Engineer: The target is an ABM domain-containing protein from Alphaproteobacteria.

Target sequence: MSYPHIISLIGYFTIPAENASAFRKNCEKMVALRDKEPGHLASAYSFDDNGGAVSREDYVSADAIIEHMKIGAHVFESTKALVEITGVEVHGPRDELEKLRGTLEPMQPRFFVTEYGFRR

Starting antibody Fv, numbered sequentially along each chain: VH: EVQLVQSGAEVKKPGASVKVSCKASGYTNPFSTLHWVRQAPGQGLEWIGGIKIFFGLPKYRQKFQGRVTMTADTSTSTVYMELSSLRSEDTAVYYCARKLNKPGSTTFSDRRLVWGQGTLVTVSS VL: DVQVTQSPSSLSASVGDRVTITCRSSQSLLLSNDKYRLSWYLHKPGKAPQLLIYEASKRASGVPDRFSGSGSGTDFTLTISSLQPEDFATYYCMQLFLQTMTFGQGTKVEIK

In silico complex, binder last:
């Protein structure tokens, strides 16, 4: 069984204590956009006890990621001053990743081709 | 190993502008911030401003607001600081400093700042 | 903006003395994990600043054991347990918060 045709976007953050509440509110705003984004399959923000966070987001396609960047732009604009972004990863089928190289190039993400796995 | 190499010394007259460059060699994180710090003769270290390189988003110390401009050219891994309306008290060594982060780190400051070698700017009549 | 204030502005000491420098911040420097965004630097003329202590209490790589940092919240201390001839320099506390960096006024340590 092959892994479904899914693109995952992973973000890594460090969050100063004084910005933690504001960042969490922005995470809620991002999740609330799901009704406008049928191609955004899953979104989770996970936190450690040391001011670290990881976002894990699944999409049906590269186009769905690009659509999310448009719809979520105003939330992201208010978020970028609150945190330090330390990395971005993109996982998925090769052909979808190739569609994203130009668009995501300024972020210098790590690209990982998904070859094995399953999803129910 | 990351190194920051700054442009050479400058001599300027009052009222002129100076543009100092800071080029990174080796791996760099595009989300990191690059800072400019100066030390005038007989004075302490003074922060001028910092730029979030990926966003091209500068923040300046209020004292320099209106006289300083920071820009980033990610294609050449170079950040610029331009200081205008120069005065004799702007004579100083100007340093750039860039935070090194391990890619994908979620821990604060487990890396050092890397410093450039300094650029002497002399403002004299 | 965050301000940090050092004390004293200068001091004279002999080799072997214990030296204490304090730094006070206008705001708490707490990160969300009981770590503090306060660093100590050594600076000698003609050289780039050298990191001694980060996260208030952690010694940077290659820094001798005689240097230690302590403190929390708004009040921080750099201690040199036994001053050596090479420790003649100016010392700065510094805070770094996203795009903002603030230095203390500096403490010049002069060897008698």

Analyst: All structures and outcomes here are computed predictions, untested by experiment.

Engineer: VH G104 in CDR-H3 makes a backbone-to-backbone hydrogen bond with target T86. Gain, loss or no change from G104F?

Analyst: A predicted gain, so this becomes the template. The bond stays, and the ring lies against target Y12, G87, V88 and R110, probably covering strand surface that glycine leaves bare. VH F108 also picks up target G51.

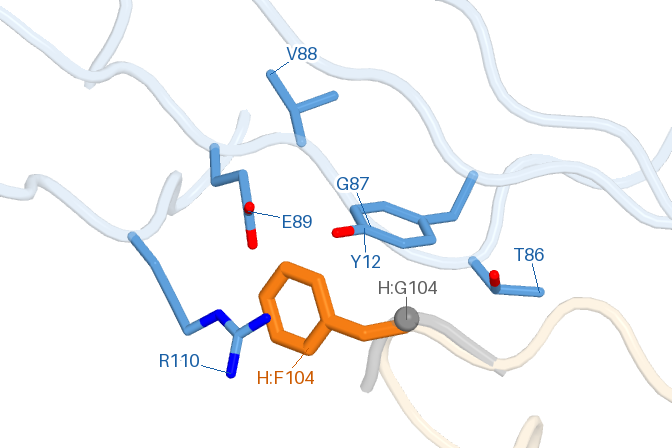
VH G104F, with the old residue gray, the new one orange, and target residues including Y12, T86, V88 and R110 blue. Only one of the repeated predictions is pictured each time, with dashes for its possible hydrogen bonds; the text counts only contacts that most of the models share.

Engineer: VH S109 in CDR-H3 has no lasting target contact. Does S109K improve binding, or is it a liability?

Analyst: It's predicted to be a major liability, so serine stays. Lysine finds no stable partner either, and the contacts don't explain the drop.

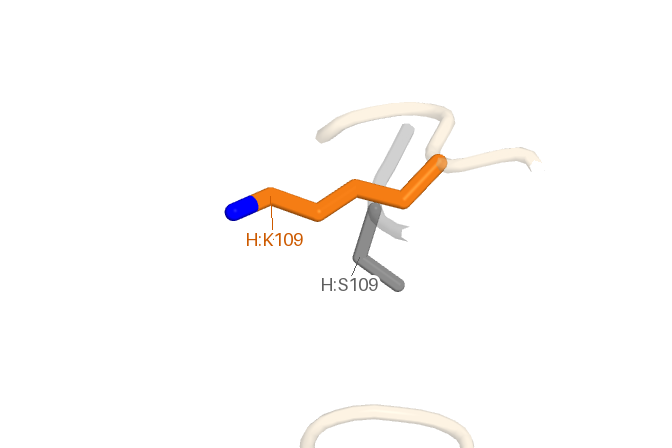
VH S109K, with no target residue near enough to show.

Engineer: VH T106 in CDR-H3 rests against target Y12 and G52. Is binding stronger or weaker with T106Q?

Analyst: Weaker, in the prediction. Glutamine only grazes the target around T14, G52 and V54. The short, branched threonine seems to fit better, and it stays.

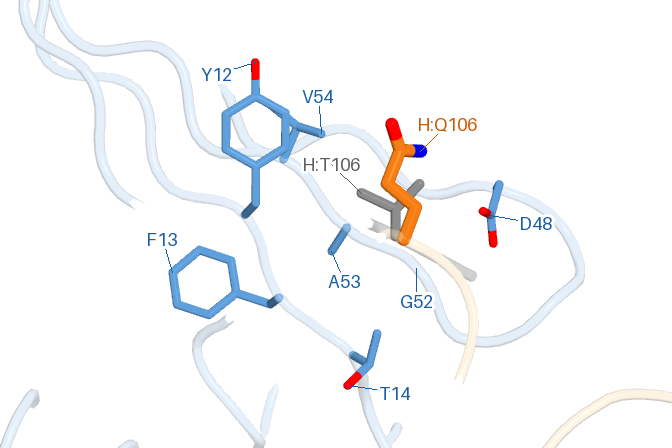
VH T106Q beside target Y12, T14, G52 and V54.

Engineer: VH F54 in CDR-H2 touches target P106 and M107, while VL N33 in CDR-L1 hydrogen-bonds to target N50. How does VH F54L + VL N33K bind compared with the template?

Analyst: It's predicted to bind more tightly, and both mutations carry forward. Leucine keeps both contacts, lysine merely brushes target N50, and VH F31 gains target G87. A smaller hydrophobic group may suit that helical patch, but neither mutation can be credited separately.

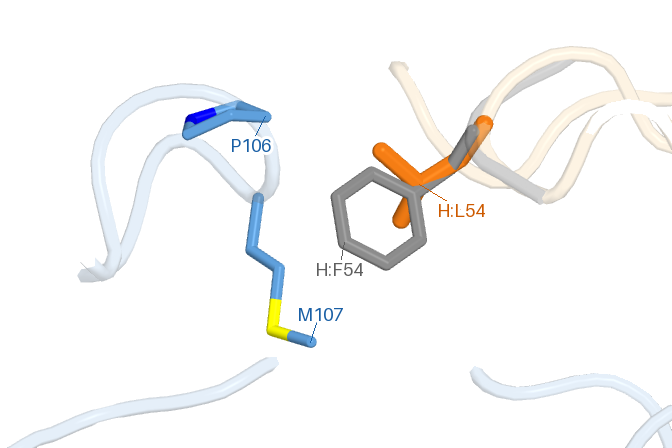
VH F54L beside target P106 and M107.

Engineer: VH L54 sits on that patch, and VL F97 in CDR-L3 lies against target P16 and E18. Gain, loss or no change from VH L54F + VL F97Y?

Analyst: A computed loss, so the template stands. Both positions keep their partners, and tyrosine adds hydrogen bonds to target E18 and N19. VH F108 gains target P16, while VH F31 loses target G87. The restored phenylalanine may fit less well, though the pairing leaves the cause open.

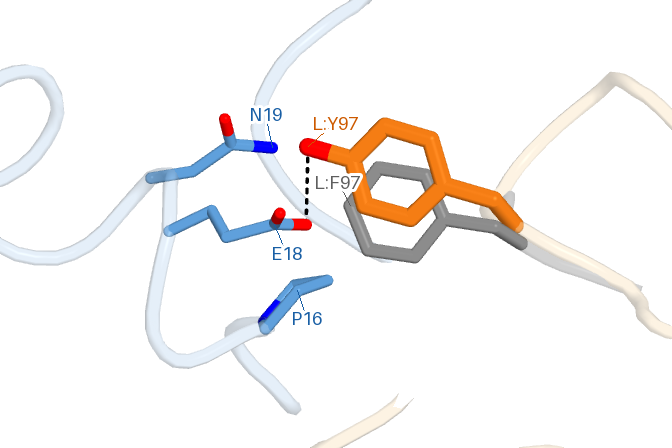
VL F97Y beside target P16, E18 and N19.

Engineer: Does replacing that ring on target P16 and E18, through VL F97L, improve binding, or is it a liability?

Analyst: Neither; it's predicted to be about neutral, and phenylalanine stays. Leucine holds both contacts, suggesting that an aromatic ring isn't essential. VH F108 gains target P16, and the VL L31 and K33 backbones bond to target A17 and N50, without clear benefit.

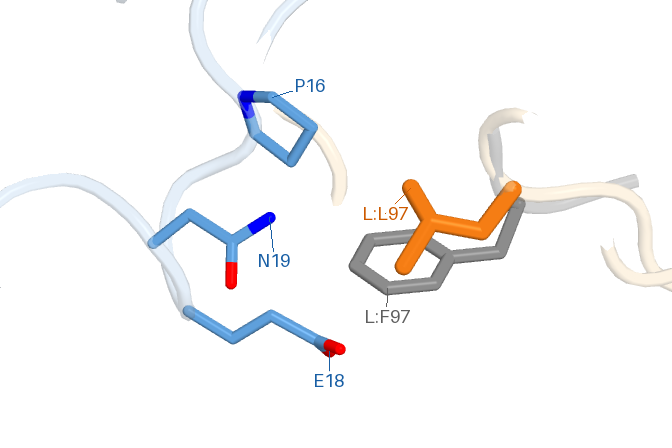
VL F97L beside target P16, E18 and N19.

Engineer: The backbone of VH S105 in CDR-H3 hydrogen-bonds to target T86. Stronger or weaker binding with S105K?

Analyst: Weaker, as modelled, so serine remains. The bond survives, and VH N101 adds one to target E84, so the contacts offer no clear cause.

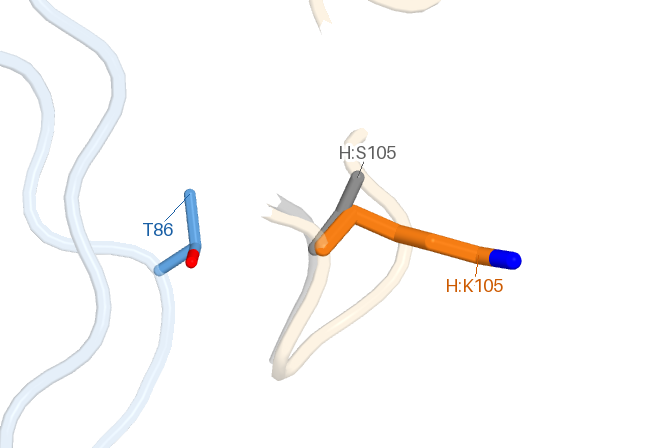
VH S105K beside target T86.

Engineer: VH L54 contacts target P106 and M107. Describe how the L54N variant binds compared with the template.

Analyst: It's expected to bind more weakly, so leucine stays. Asparagine touches target P106 and bonds to its backbone, but both it and VH P30 lose target M107. That bond and a new one from VL K33 to target N50 apparently cannot replace hydrophobic packing against methionine.

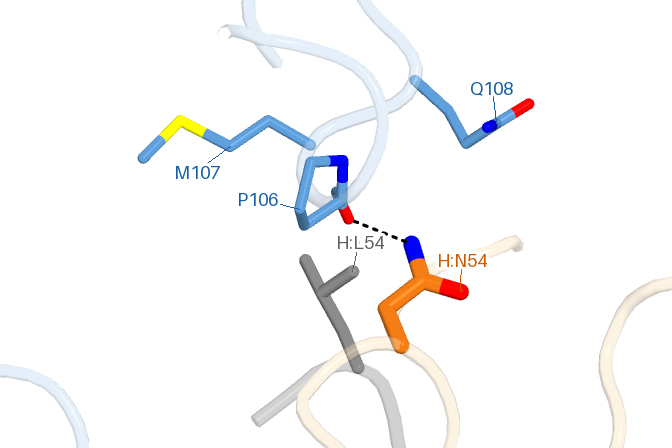
VH L54N beside target P106, M107 and Q108.

Engineer: VH F108 in CDR-H3 covers target T14, I15 and G51. Gain, loss or no change from F108E?

Analyst: A predicted loss, leaving the template unchanged. Glutamate only skims target T14. VH R111 loses its salt bridge to target E84, although VH N101 gains a hydrogen bond there. A carboxylate is probably a poor substitute for a broad ring on this uncharged patch.

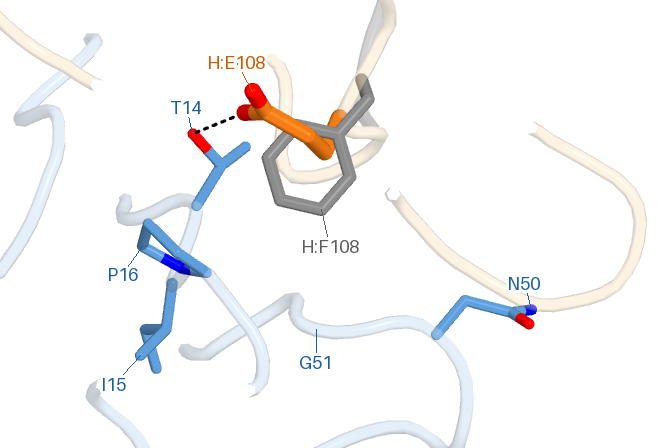
VH F108E beside target T14, I15, P16 and G51.

Engineer: VH N101 in CDR-H3 just reaches target E84, and VL S32 in CDR-L1 grazes target N50. Does VH N101I + VL S32A improve binding, or is it a liability?

Analyst: It improves predicted binding, and both mutations join the template. Isoleucine settles against target E84 and T86, while alanine's contact remains faint. VH F108 and VL L31 gain target P16, and VL L31 bonds backbone to backbone with target A17, though VH F55 loses target I85. Better strand packing and a reseated CDR-L1 could both contribute.

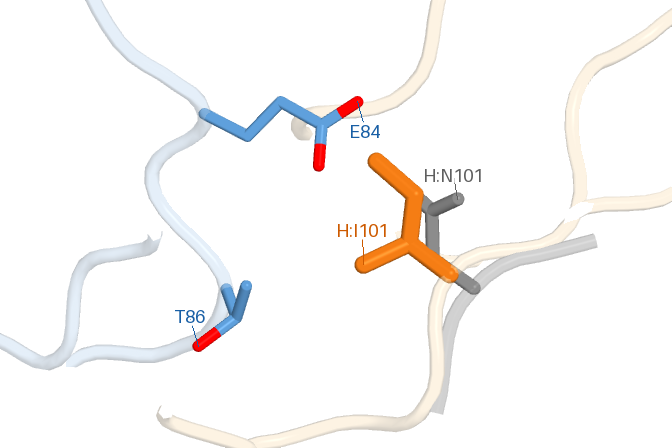
VH N101I beside target E84 and T86.

Engineer: VH Y27 in CDR-H1 brushes target Q108, and VH K102 in CDR-H3 brushes target T86. Stronger or weaker binding with VH Y27L + VH K102D?

Analyst: Far weaker, by prediction, so neither is kept. Both contacts stay faint. VH K52 and F55 gain packing, but VH R111 loses its salt bridge and VL L31 leaves target P16 and A17. Reversing a charge near the strand carrying target E84 may be costly, but losing the tyrosine could matter too.

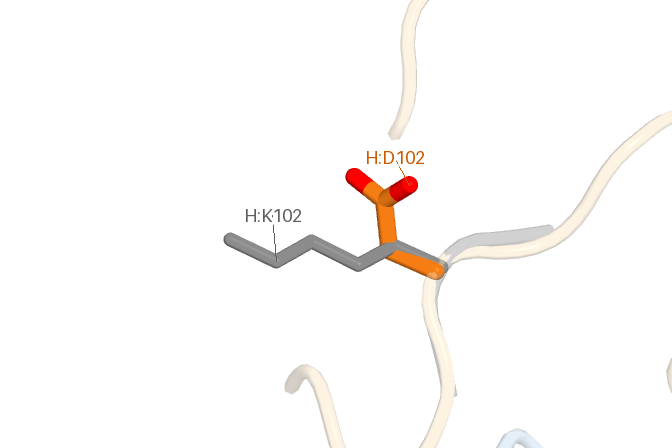
VH K102D, with no target residue close enough to draw.

Engineer: VL Q27 in CDR-L1 lightly touches target E18. How does the Q27D variant bind compared with the template?

Analyst: About as the template does, in the prediction, so glutamine stays. Aspartate has no persistent contact, and VL L98 gains target E84. This peripheral position seems to contribute little.

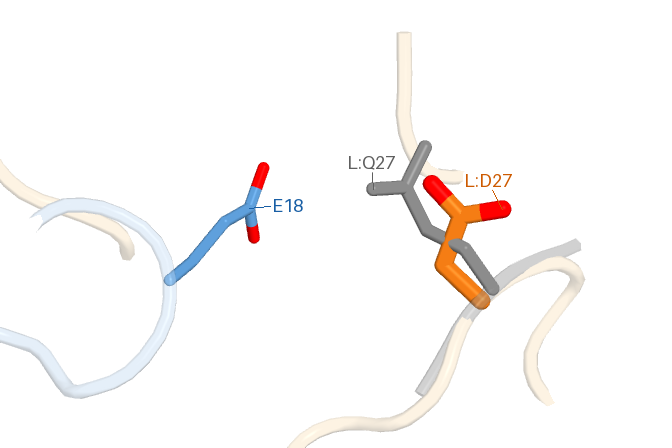
VL Q27D beside target E18.

Engineer: VH T107 in CDR-H3 skims target T14, and VL F97 rests on target P16 and E18. Gain, loss or no change from VH T107S + VL F97Y?

Analyst: Essentially no predicted change, and the template stands. Serine still skims target T14, while tyrosine keeps the packing and again bonds to target E18 and N19. Those bonds may only repay the cost of displacing water. This also hints that VH L54F drives the earlier paired loss, although the backgrounds differ.

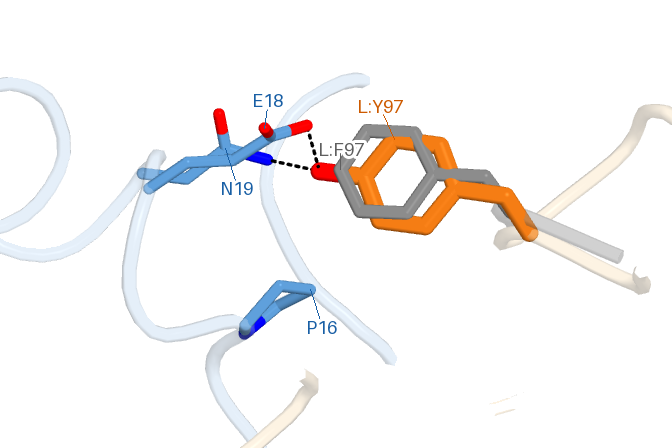
VL F97Y with target P16, E18 and N19.

Engineer: VH Y27 grazes target Q108, and VH I101 lies against target E84 and T86. Does VH Y27H + VH I101V improve binding, or is it a liability?

Analyst: Neither; it's computed to be roughly neutral and isn't adopted. Histidine makes no lasting contact, and valine keeps only target T86. A smaller branched side chain may be enough there.

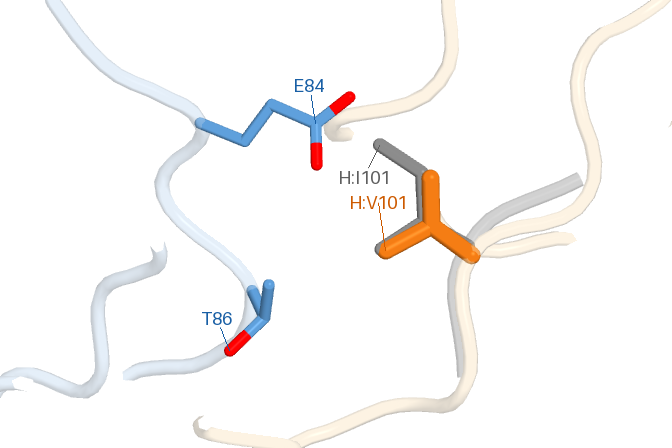
VH I101V beside target E84 and T86.

Engineer: VH F108 covers target T14, I15, P16 and G51. VL L31 in CDR-L1 touches target P16 and bonds to the backbone of A17. Stronger or weaker binding with VH F108R + VL L31G?

Analyst: Much weaker, as predicted, so both are dropped. Arginine keeps only target T14 and P16, and glycine loses its hold. Despite some new packing elsewhere, VH T106 leaves target Y12, VH R111 loses its salt bridge, and VL K33 loses its bond to target N50. Removing both hydrophobic groups around target P16 probably unsettles the neighbouring contacts, though each mutation's share is unknown.

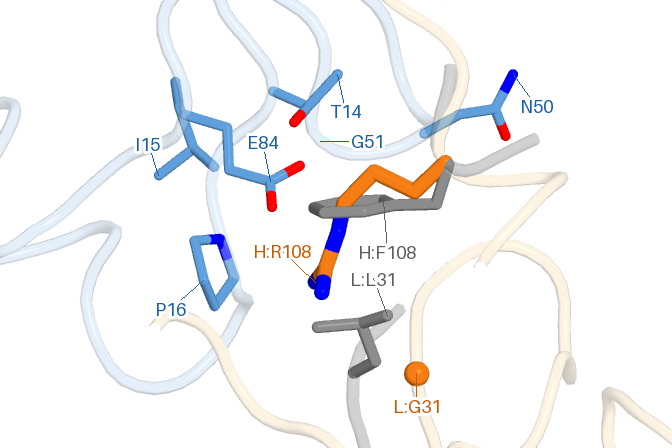
VH F108R + VL L31G with target T14, I15, P16, N50, G51 and E84.

Engineer: Which design comes out best overall?

Analyst: The one carrying VH F54L + N101I + G104F and VL S32A + N33K. It's predicted to be far better than the start, with a confidently modelled interface.

Final sequence: VH: EVQLVQSGAEVKKPGASVKVSCKASGYTNPFSTLHWVRQAPGQGLEWIGGIKILFGLPKYRQKFQGRVTMTADTSTSTVYMELSSLRSEDTAVYYCARKLIKPFSTTFSDRRLVWGQGTLVTVSS VL: DVQVTQSPSSLSASVGDRVTITCRSSQSLLLAKDKYRLSWYLHKPGKAPQLLIYEASKRASGVPDRFSGSGSGTDFTLTISSLQPEDFATYYCMQLFLQTMTFGQGTKVEIK

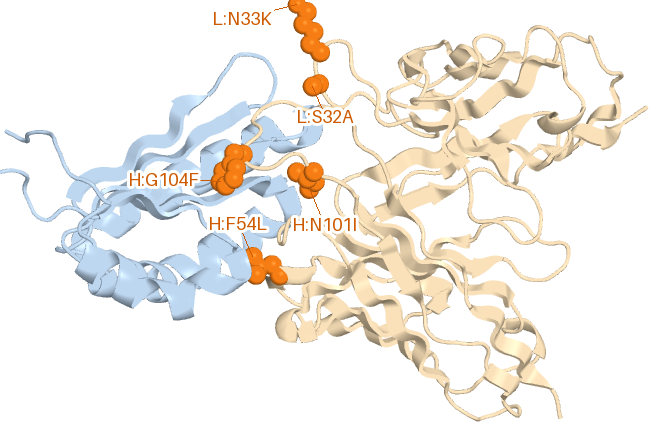
The final complex, with the target pale blue, the binder pale orange and the side chains that differ from the start as orange spheres.

Engineer: What does this target want from a binder?

Analyst: The predictions favor hydrophobic cover along the target's E84 to V88 strand: a large ring at VH 104, the one individually isolated gain, and isoleucine or valine at VH 101. Backbone bonds from VH 104 and 105 hold target T86, compact VH T106 sits on target Y12, and VH K99 and R111 form salt bridges with target E84.

On the flanks, they favor leucine at VH 54 against target P106 and M107, and hydrophobic VH F108 and VL L31 around target P16, where VL 97 accepts phenylalanine or leucine.

They disfavor lysine at VH 105 or 109, glutamine at VH 106, charge at VH 108 and possibly an acid at VH 102. Extra hydrogen bonds bring no dependable predicted gain, especially when they replace hydrophobic packing.